# Mutations in an antibody Fv designed against a cyanovirin-N domain

The starting design was an antibody Fv that sat against a short helix and the neighbouring loops and strands of a cyanovirin-N domain-containing protein from Pezizomycotina. All structures and binding effects described here were computed, not measured.

Target sequence: MSFNTNSSNIRVDDGHILRATLRNGNGDEVESELDLNSCLGNNNGRFEWGGRDFSGSAENITFTVEGDAQVPILRARLQGSNDSSDSDVNLAERIGNNNGSLSFA

Starting Fv: VH: QVQLQHSGGGLEQPGGSLRISCAASGFTFDSGYMSWVRQAPGKGLQWVSTIWLRGGKTHYADSVRGRFTVSRDTSKNMVYLQMNSLRVEDTALYYCVKYEGNRYFWGQGTLVTVSS VL: DIQMTQSPATLSVSPGETVTLSCRASQSIKDWLAWYRHKAGQAPMILVSGANRRYSGAPARFSGSGYGTEFTLTITSLQSEDFAVYYCLQTEEYPRTFGQGTKVEVK

In silico complex, binder last:
């Protein structure tokens, strides 16, 4: 379940804290946050789901919500072994709404 | 609150050596990078060196490469700049700068003077 | 190495005026450009990163623009603390390089 459907105020704070207002199973609006460093890493200059601590080797971290579908795109320059890379990831690929809580699946 | 504390500045002769240091508190030290930026008297800002804290990767300005070494001690939350083969033009106020999560934190600087 | 050239070298203006400072890169740096304000006796203060992203905590009167080789910083309604030296910094590649600075002084 992608979290961006029927959510609002989607943002990434401090370069790694995903925040949004979600609906829970009762239909109530609740604030939720997820530290992307808990589920997103840097594999030689590419974002890696299931990794850790991407922001520790990133700079120029930006976040945009794109289009009417609210596609949540995270961008950064990620340090690799030899060079750095400008990379992006769609957070909706693996982050969902679990009864009003942002969750990594 | 993030704080950066400088130490180790002073007077040295040309050809001498000096180590300056920057202690960090109030954040996770092993994330992001630390940079050294200097300002010589009457001059503008000059980037000197950067160390990425997690991987230890370093970068240097051309004017200091081979003479200065930046290093870190993660157990003490310290970054060092070892300055060898000092020249008069290395005289400057040296700032340390911490970057993490799109945030920048600047120390107040330490003065290094190189003169006969 | 990427050379950063700022203009003008000195700008004499009155409080409350709106000014635009310029920074030119010797090759494309995309949007990897930061602006700093530096007052004597204080650490430099970042105002803008990524060419146009105002830094959290920087006053709203500062705005940046540009892409590639040409960049500007606009200061609306200058305040007393804005009479200082301004630097651009490219972070596209190492070595990172500052411009030589623009001094903004009271007329």
């Amino acid at each position: 379940m992608s979290f961006n459907t029927n959510s609002s105020n989607i943002r990434v704070d401090d370069g790694h804290i995903l925040r949004a207002t979600l609906r829970n199973g009762n239909g109530d609006e609740v604030e939720s946050e997820l530290d992307l460093n808990s589920c997103l890493g840097n594999n030689n200059g590419r974002f890696e789901w299931g990794g850790r601590d991407f922001s520790g080797s990133a700079e120029n971290i930006t976040f945009t919500v794109e289009g009417d579908a609210q596609v949540p795109i995270l961008r950064a320059r990620l340090q690799g072994s030899n060079d750095s890379s400008d990379s992006d990831v769609n957070l909706a690929e693996r982050i969902g709404n679990n009864n009003g809580s942002l969750s990594f699946a | 609150q993030v704080q950066l504390q400088h130490s180790g500045g002073g007077l040295e002769q040309p050809g001498g050596s000096l180590r300056i240091s920057c202690a960090a508190s109030g954040f996770t030290f092993d994330s992001g990078y630390m940079s050294w930026v200097r300002q010589a008297p009457g001059k503008g800002l000059q980037w000197v060196s950067t160390i990425w804290l997690r991987g230890g990767k370093t970068h240097y300005a051309d004017s200091v490469r081979g003479r200065f070494t930046v290093s870190r001690d993660t157990s003490k939350n310290m970054v060092y700049l070892q300055m060898n083969s000092l020249r008069v033009e290395d005289t400057a106020l040296y700032y340390c700068v911490k970057y993490e999560g799109n945030r920048y934190f600047w120390g107040q600087g330490t003065l290094v003077t190189v003169s006969s | 190495d990427i050379q950063m050239t700022q203009s003008p070298a000195t700008l004499s203006v009155s409080p409350g005026e709106t000014v635009t400072l310029s920074c030119r890169a010797s090759q494309s740096i995309k949007d990897w450009l930061a602006w700093y304000r530096h007052k004597a006796g204080q650490a430099p203060m970042i105002l803008v990163s990524g060419a146009n992203r105002r830094y959290s905590g920087a006053p709203a009167r500062f705005s940046g623009s540009g892409y590639g080789t040409e960049f500007t910083l606009t200061i609306t309604s200058l305040q007393s603390e804005d009479f200082a030296v301004y630097y651009c910094l490219q972070t596209e590649e190492y070595p990172r390089t500052f411009g030589q600075g623009t001094k903004v002084e009271v007329k």

Numbering runs sequentially along each chain rather than following an antibody scheme. Antibody residues are labelled heavy or light; unlabelled residues belong to the target.

Heavy CDR-H1 and CDR-H2 met the S55–S57 helix and its surroundings, while CDR-H3 lay along E59–I61. The light chain contacted E59, N60 and the strand residues T62, R77 and D86. Each mutant was compared with the parent sequence, the best design at that point.

## Heavy G32→Q

Heavy G32→Q was predicted to be strongly detrimental to binding. This CDR-H1 glycine had formed a backbone-to-backbone hydrogen bond with G56, and the mutant could not be placed reliably on the target. So close an approach probably left little room for glutamine.

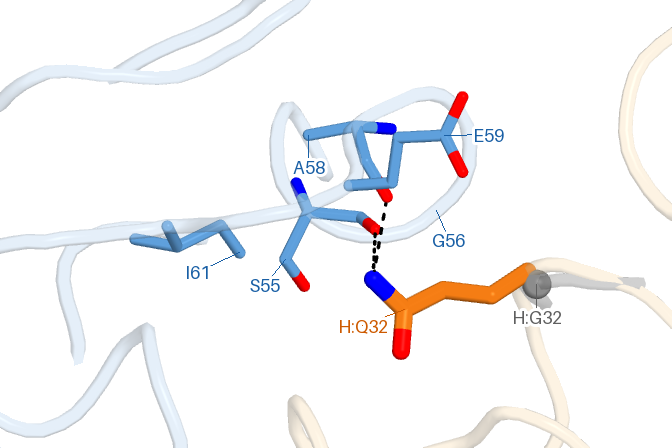
Heavy G32→Q near G56 and E59, with the old side chain in gray, the new one in orange and target residues in blue. Throughout, dashed lines are the polar contacts of just the one model drawn; the description keeps to bonds found in a majority of the models.

## Light R96→Y

As a result of light R96→Y, much predicted affinity was lost. The CDR-L3 arginine had formed a salt bridge with E59, whereas tyrosine only grazed E59 and R77. New hydrogen bonds elsewhere apparently could not replace the charge pair.

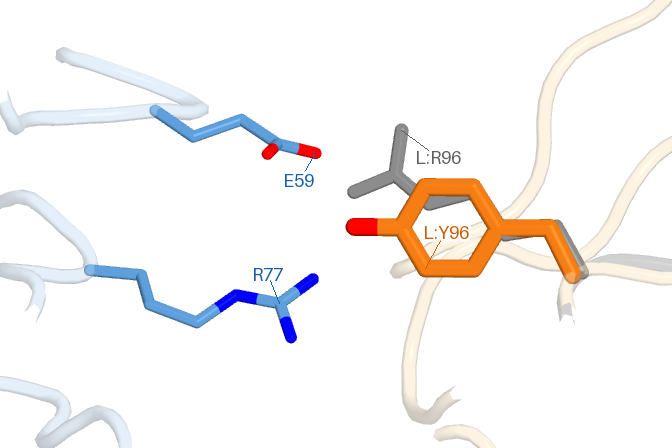
Light R96→Y with E59 and R77.

## Light T91→F

Introducing light T91→F made modelled binding tighter. In CDR-L3, threonine had hardly reached R77, but phenylalanine packed against E59 and N60. Heavy Y33 also engaged E59 and light D31 hydrogen-bonded to N60, although heavy Y99 lost its bond to the N60 backbone. The ring plausibly filled underused space, and this mutant became the parent sequence.

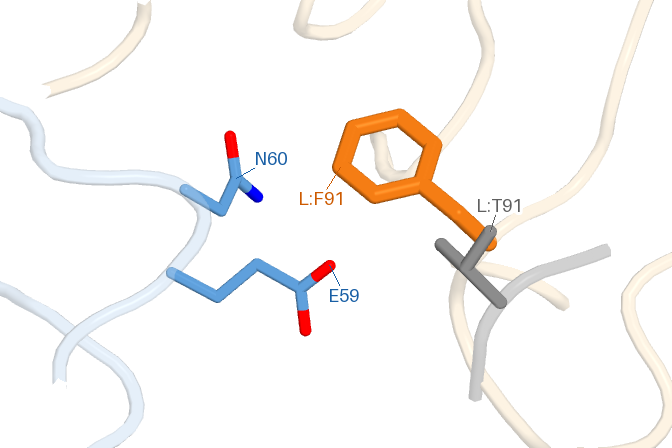
Light T91→F with E59 and N60.

## Heavy W52→Q

The computed verdict on heavy W52→Q was reduced binding. The CDR-H2 tryptophan had covered S57, E59 and Q79; glutamine kept only Q79, adding a hydrogen bond to it. Heavy Y33 and light F91 also lost contacts with E59. Broad coverage seemed more valuable here than the polar bond.

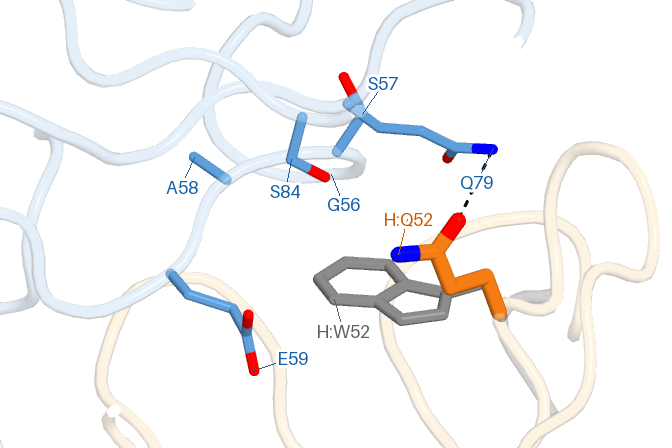
Heavy W52→Q with S57, E59 and Q79.

## Heavy Y99→L, light K30→S and light R96→K

The mutant combining heavy Y99→L, light K30→S and light R96→K was expected to bind far less tightly than the parent sequence. Leucine gave up the CDR-H3 tyrosine's packing on E59 and its hydrogen bond to the A58 backbone. Serine lost the CDR-L1 salt bridge to D86, while light K96 preserved the one to E59. Losing the tyrosine was a plausible cause, but no mutant isolated it.

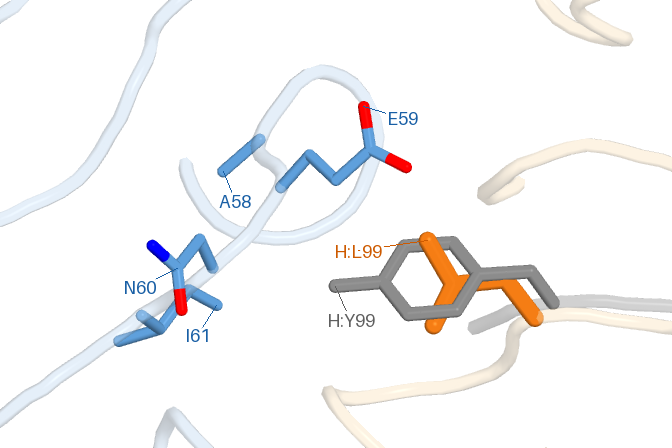
Heavy Y99→L with A58, E59 and N60.

## Light E92→D

For predicted binding, light E92→D was neutral, and the parent sequence was retained. Aspartate kept both of this CDR-L3 position's links to R77, a salt bridge and a backbone hydrogen bond, suggesting that either acid sufficed. The salt bridge from light K30 to D86 disappeared without evident cost.

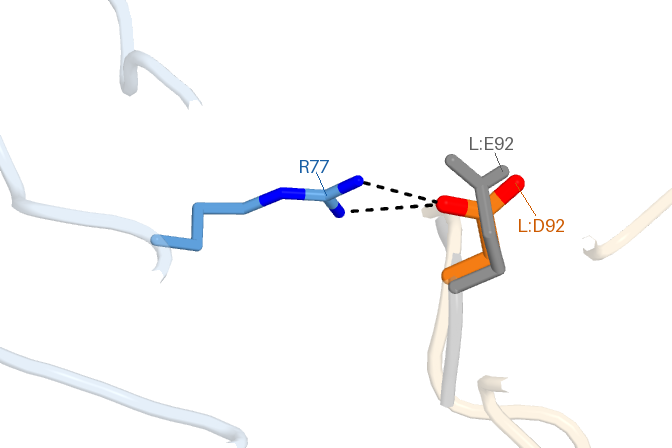
Light E92→D with R77.

## Heavy N102→Y

With heavy N102→Y, computed affinity fell sharply. The CDR-H3 asparagine had packed on I61 and hydrogen-bonded to its backbone. Tyrosine lay against D14 and G15 instead, and heavy R54 lost its bond to the D53 backbone. The ring was probably too large to occupy the asparagine's niche.

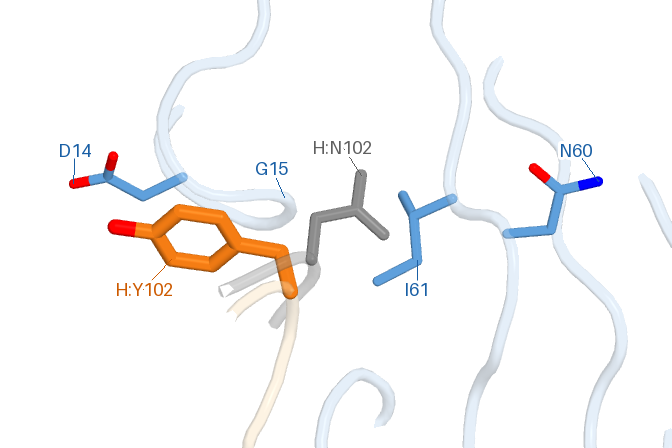
Heavy N102→Y with D14, G15 and I61.

## Light F91→S

Light F91→S was expected to make binding weaker. Serine lost the packing on E59 and N60, and the hydrogen bonds from heavy Y33 and light D31 went with it. This largely mirrored the earlier gain, supporting the idea that the ring also stabilized neighbouring contacts.

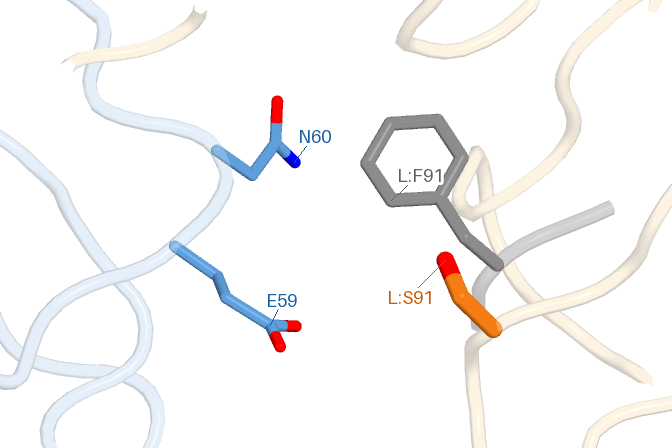
Light F91→S with E59 and N60.

## Heavy S31→V

The prediction for heavy S31→V was reduced binding. In CDR-H1, valine packed on G56, which serine had only brushed, but light F91 lost its packing on E59 and N60. A shift of the whole Fv might have been responsible, since the local contact did not explain the decline.

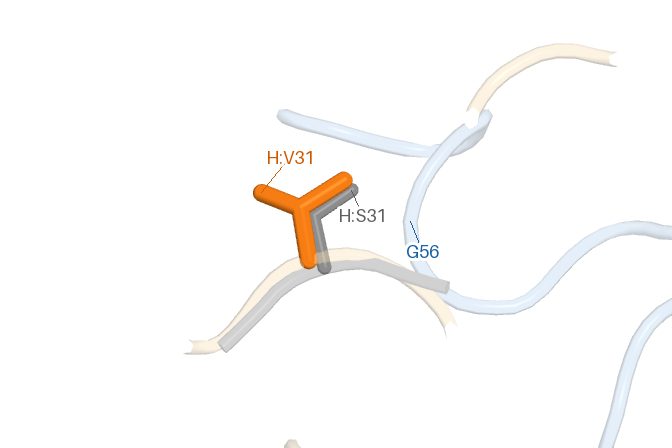
Heavy S31→V with G56.

## Heavy Y33→Q

The heavy Y33→Q mutant was predicted to bind about as well as the parent sequence, and was not carried forward. Glutamine kept this CDR-H1 position's hydrogen bond to E59 but not its packing. Light F91 also slipped off E59, while heavy Y99 regained its bond to the N60 backbone, perhaps compensating.

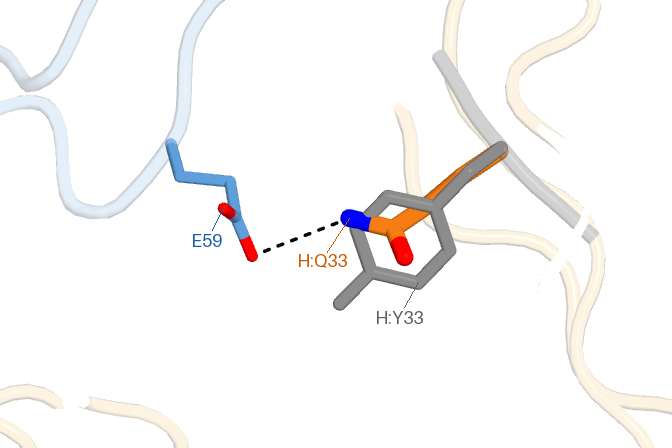
Heavy Y33→Q with E59.

## Heavy S31→K, light F91→I and light E92→D

Together, heavy S31→K, light F91→I and light E92→D were detrimental to modelled binding. Lysine gained a salt bridge to D53 and packing on G56, and aspartate still held R77. Isoleucine, however, made only marginal contact where phenylalanine had packed. That loss fitted the earlier results at light position 91, although the lysine's effect could not be separated.

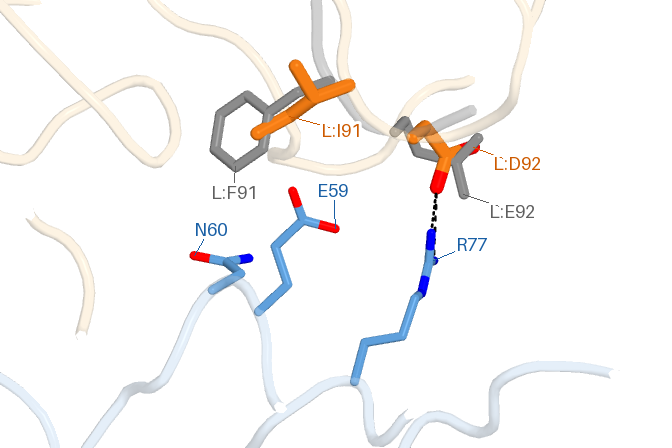
Light F91→I and light E92→D with E59, N60 and R77.

## Heavy G32→S, heavy G101→I and light F91→Y

The combination of heavy G32→S, heavy G101→I and light F91→Y cost a large amount of predicted affinity. Serine kept the backbone bond to G56, and isoleucine packed on G15, H16 and S55, which the CDR-H3 glycine had scarcely reached. Tyrosine failed to reproduce the phenylalanine's packing, and light D31 released N60. Crowding at any of the three sites could have contributed.

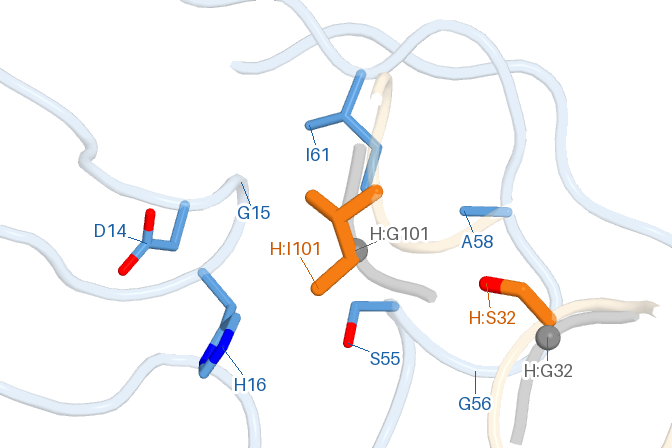
Heavy G101→I and heavy G32→S with G15, H16, S55 and G56.

## Heavy G101→N

Heavy G101→N was expected to make binding tighter. Where glycine had offered almost no contact, asparagine packed on H16 and hydrogen-bonded to S55, leaving the other contacts intact. A compact amide appeared to suit this polar patch, and the mutant became the parent sequence.

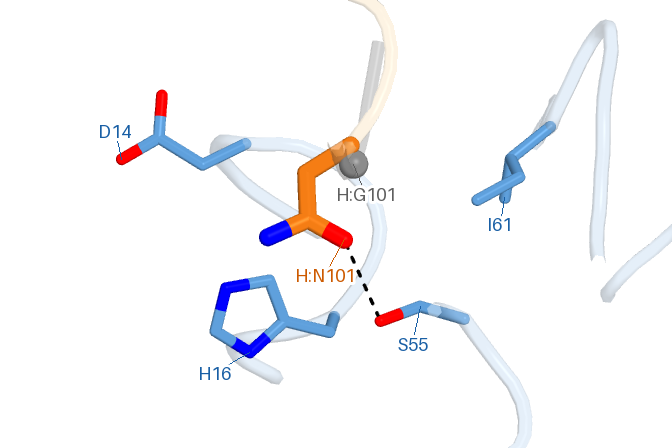
Heavy G101→N with H16 and S55.

## Heavy Y33→F, light K30→S and light W32→F

The computed verdict on heavy Y33→F, light K30→S and light W32→F was improved binding, and all three were carried forward. Heavy F33 still packed on E59 but lacked the hydrogen bond. Light F32, in CDR-L1, kept N60 and R77 while releasing E59. Light S30 lost the D86 salt bridge but removed a positive charge beside R77. Relief of repulsion or crowding might have helped, although the contacts alone did not explain the gain.

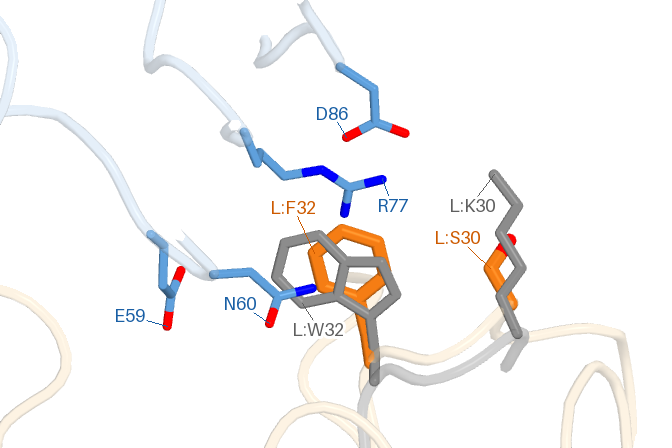
Light W32→F and light K30→S with N60, R77 and D86.

## Heavy K57→R

The heavy K57→R mutant was predicted to match the parent sequence, which was retained. In CDR-H2, arginine kept lysine's hydrogen bond to the N82 backbone, added one to the S81 backbone and packed on N82. Extra contacts with this loop apparently counted for little.

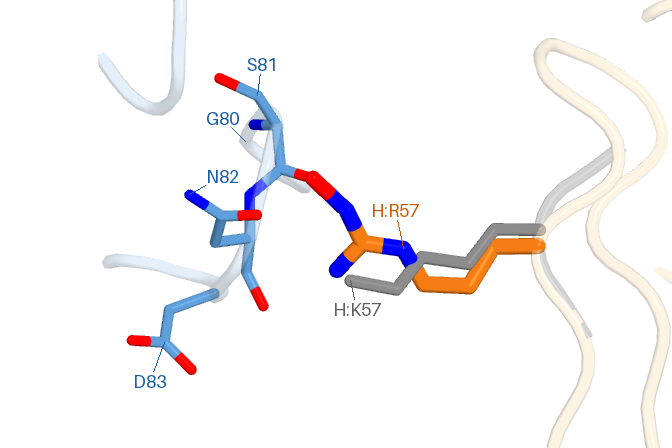
Heavy K57→R with S81 and N82.

## Heavy W52→H, heavy N101→D and light D31→A

In combination, heavy W52→H, heavy N101→D and light D31→A were strongly detrimental to predicted binding. Histidine hydrogen-bonded to Q79 but lost S57, much as glutamine had, and alanine removed the CDR-L1 hydrogen bond to N60. Aspartate preserved the H16 and S55 contacts, though its charge may have been unfavorable near D14. Their individual shares remained unresolved.

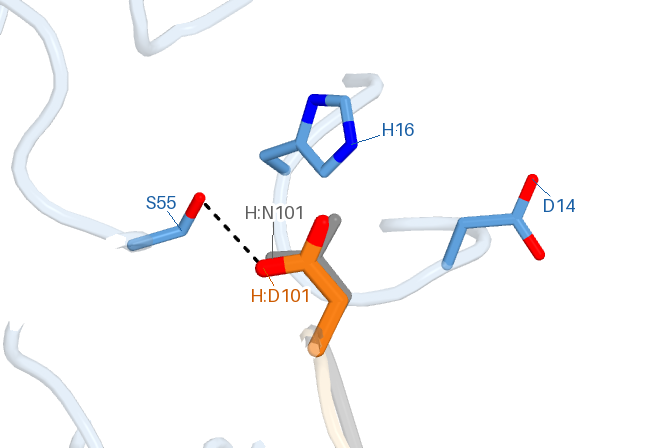
Heavy N101→D with D14, H16 and S55.

## Heavy F33→Y, heavy N101→G and light F32→W

As a result of heavy F33→Y, heavy N101→G and light F32→W, computed affinity dropped substantially. These reversions restored the tyrosine's hydrogen bond and the tryptophan's packing at E59, but removed the H16 and S55 contacts, and light F91 no longer packed on E59. The result agreed with the earlier benefit of heavy N101, without establishing the roles of the two rings.

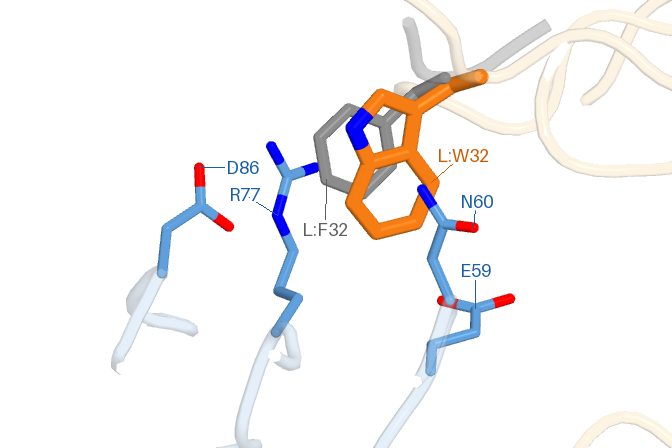
Light F32→W with E59, N60 and R77.

## Final design

The best design carried heavy Y33→F and G101→N together with light K30→S, W32→F and T91→F. It was predicted to bind far better than the starting Fv, with a confidently modelled interface that also included a salt bridge from heavy R103 to D14.

Final Fv: VH: QVQLQHSGGGLEQPGGSLRISCAASGFTFDSGFMSWVRQAPGKGLQWVSTIWLRGGKTHYADSVRGRFTVSRDTSKNMVYLQMNSLRVEDTALYYCVKYENNRYFWGQGTLVTVSS VL: DIQMTQSPATLSVSPGETVTLSCRASQSISDFLAWYRHKAGQAPMILVSGANRRYSGAPARFSGSGYGTEFTLTITSLQSEDFAVYYCLQFEEYPRTFGQGTKVEVK

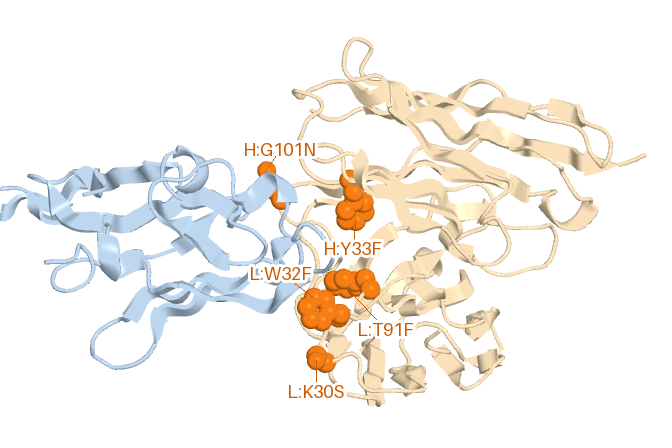
The final complex, with the target in pale blue, the Fv in pale orange and side chains differing from the start as orange spheres.

## What the target wanted from a binder

The predictions favored an interface centred on E59 and N60. E59 was paired with a positive charge at light R96 and flanked by the rings of light F91, heavy Y99 and heavy F33, though position 33 had also tolerated glutamine. N60 took packing from light F91 and F32 and hydrogen bonds from light D31 and R53. Around this centre, the models favored an acid at light 92 for R77, tryptophan at heavy 52 across S57 and Q79, glycine at heavy 32 against G56, and asparagines at heavy 101 and 102 for H16, S55 and I61.

The predictions argued against bulk at heavy 32 or 102, valine at heavy 31, smaller side chains at heavy 52 or light 91, and loss of the charge at light 96. The D86 salt bridge appeared dispensable, and further contacts with the S81–N82 loop brought no predicted gain.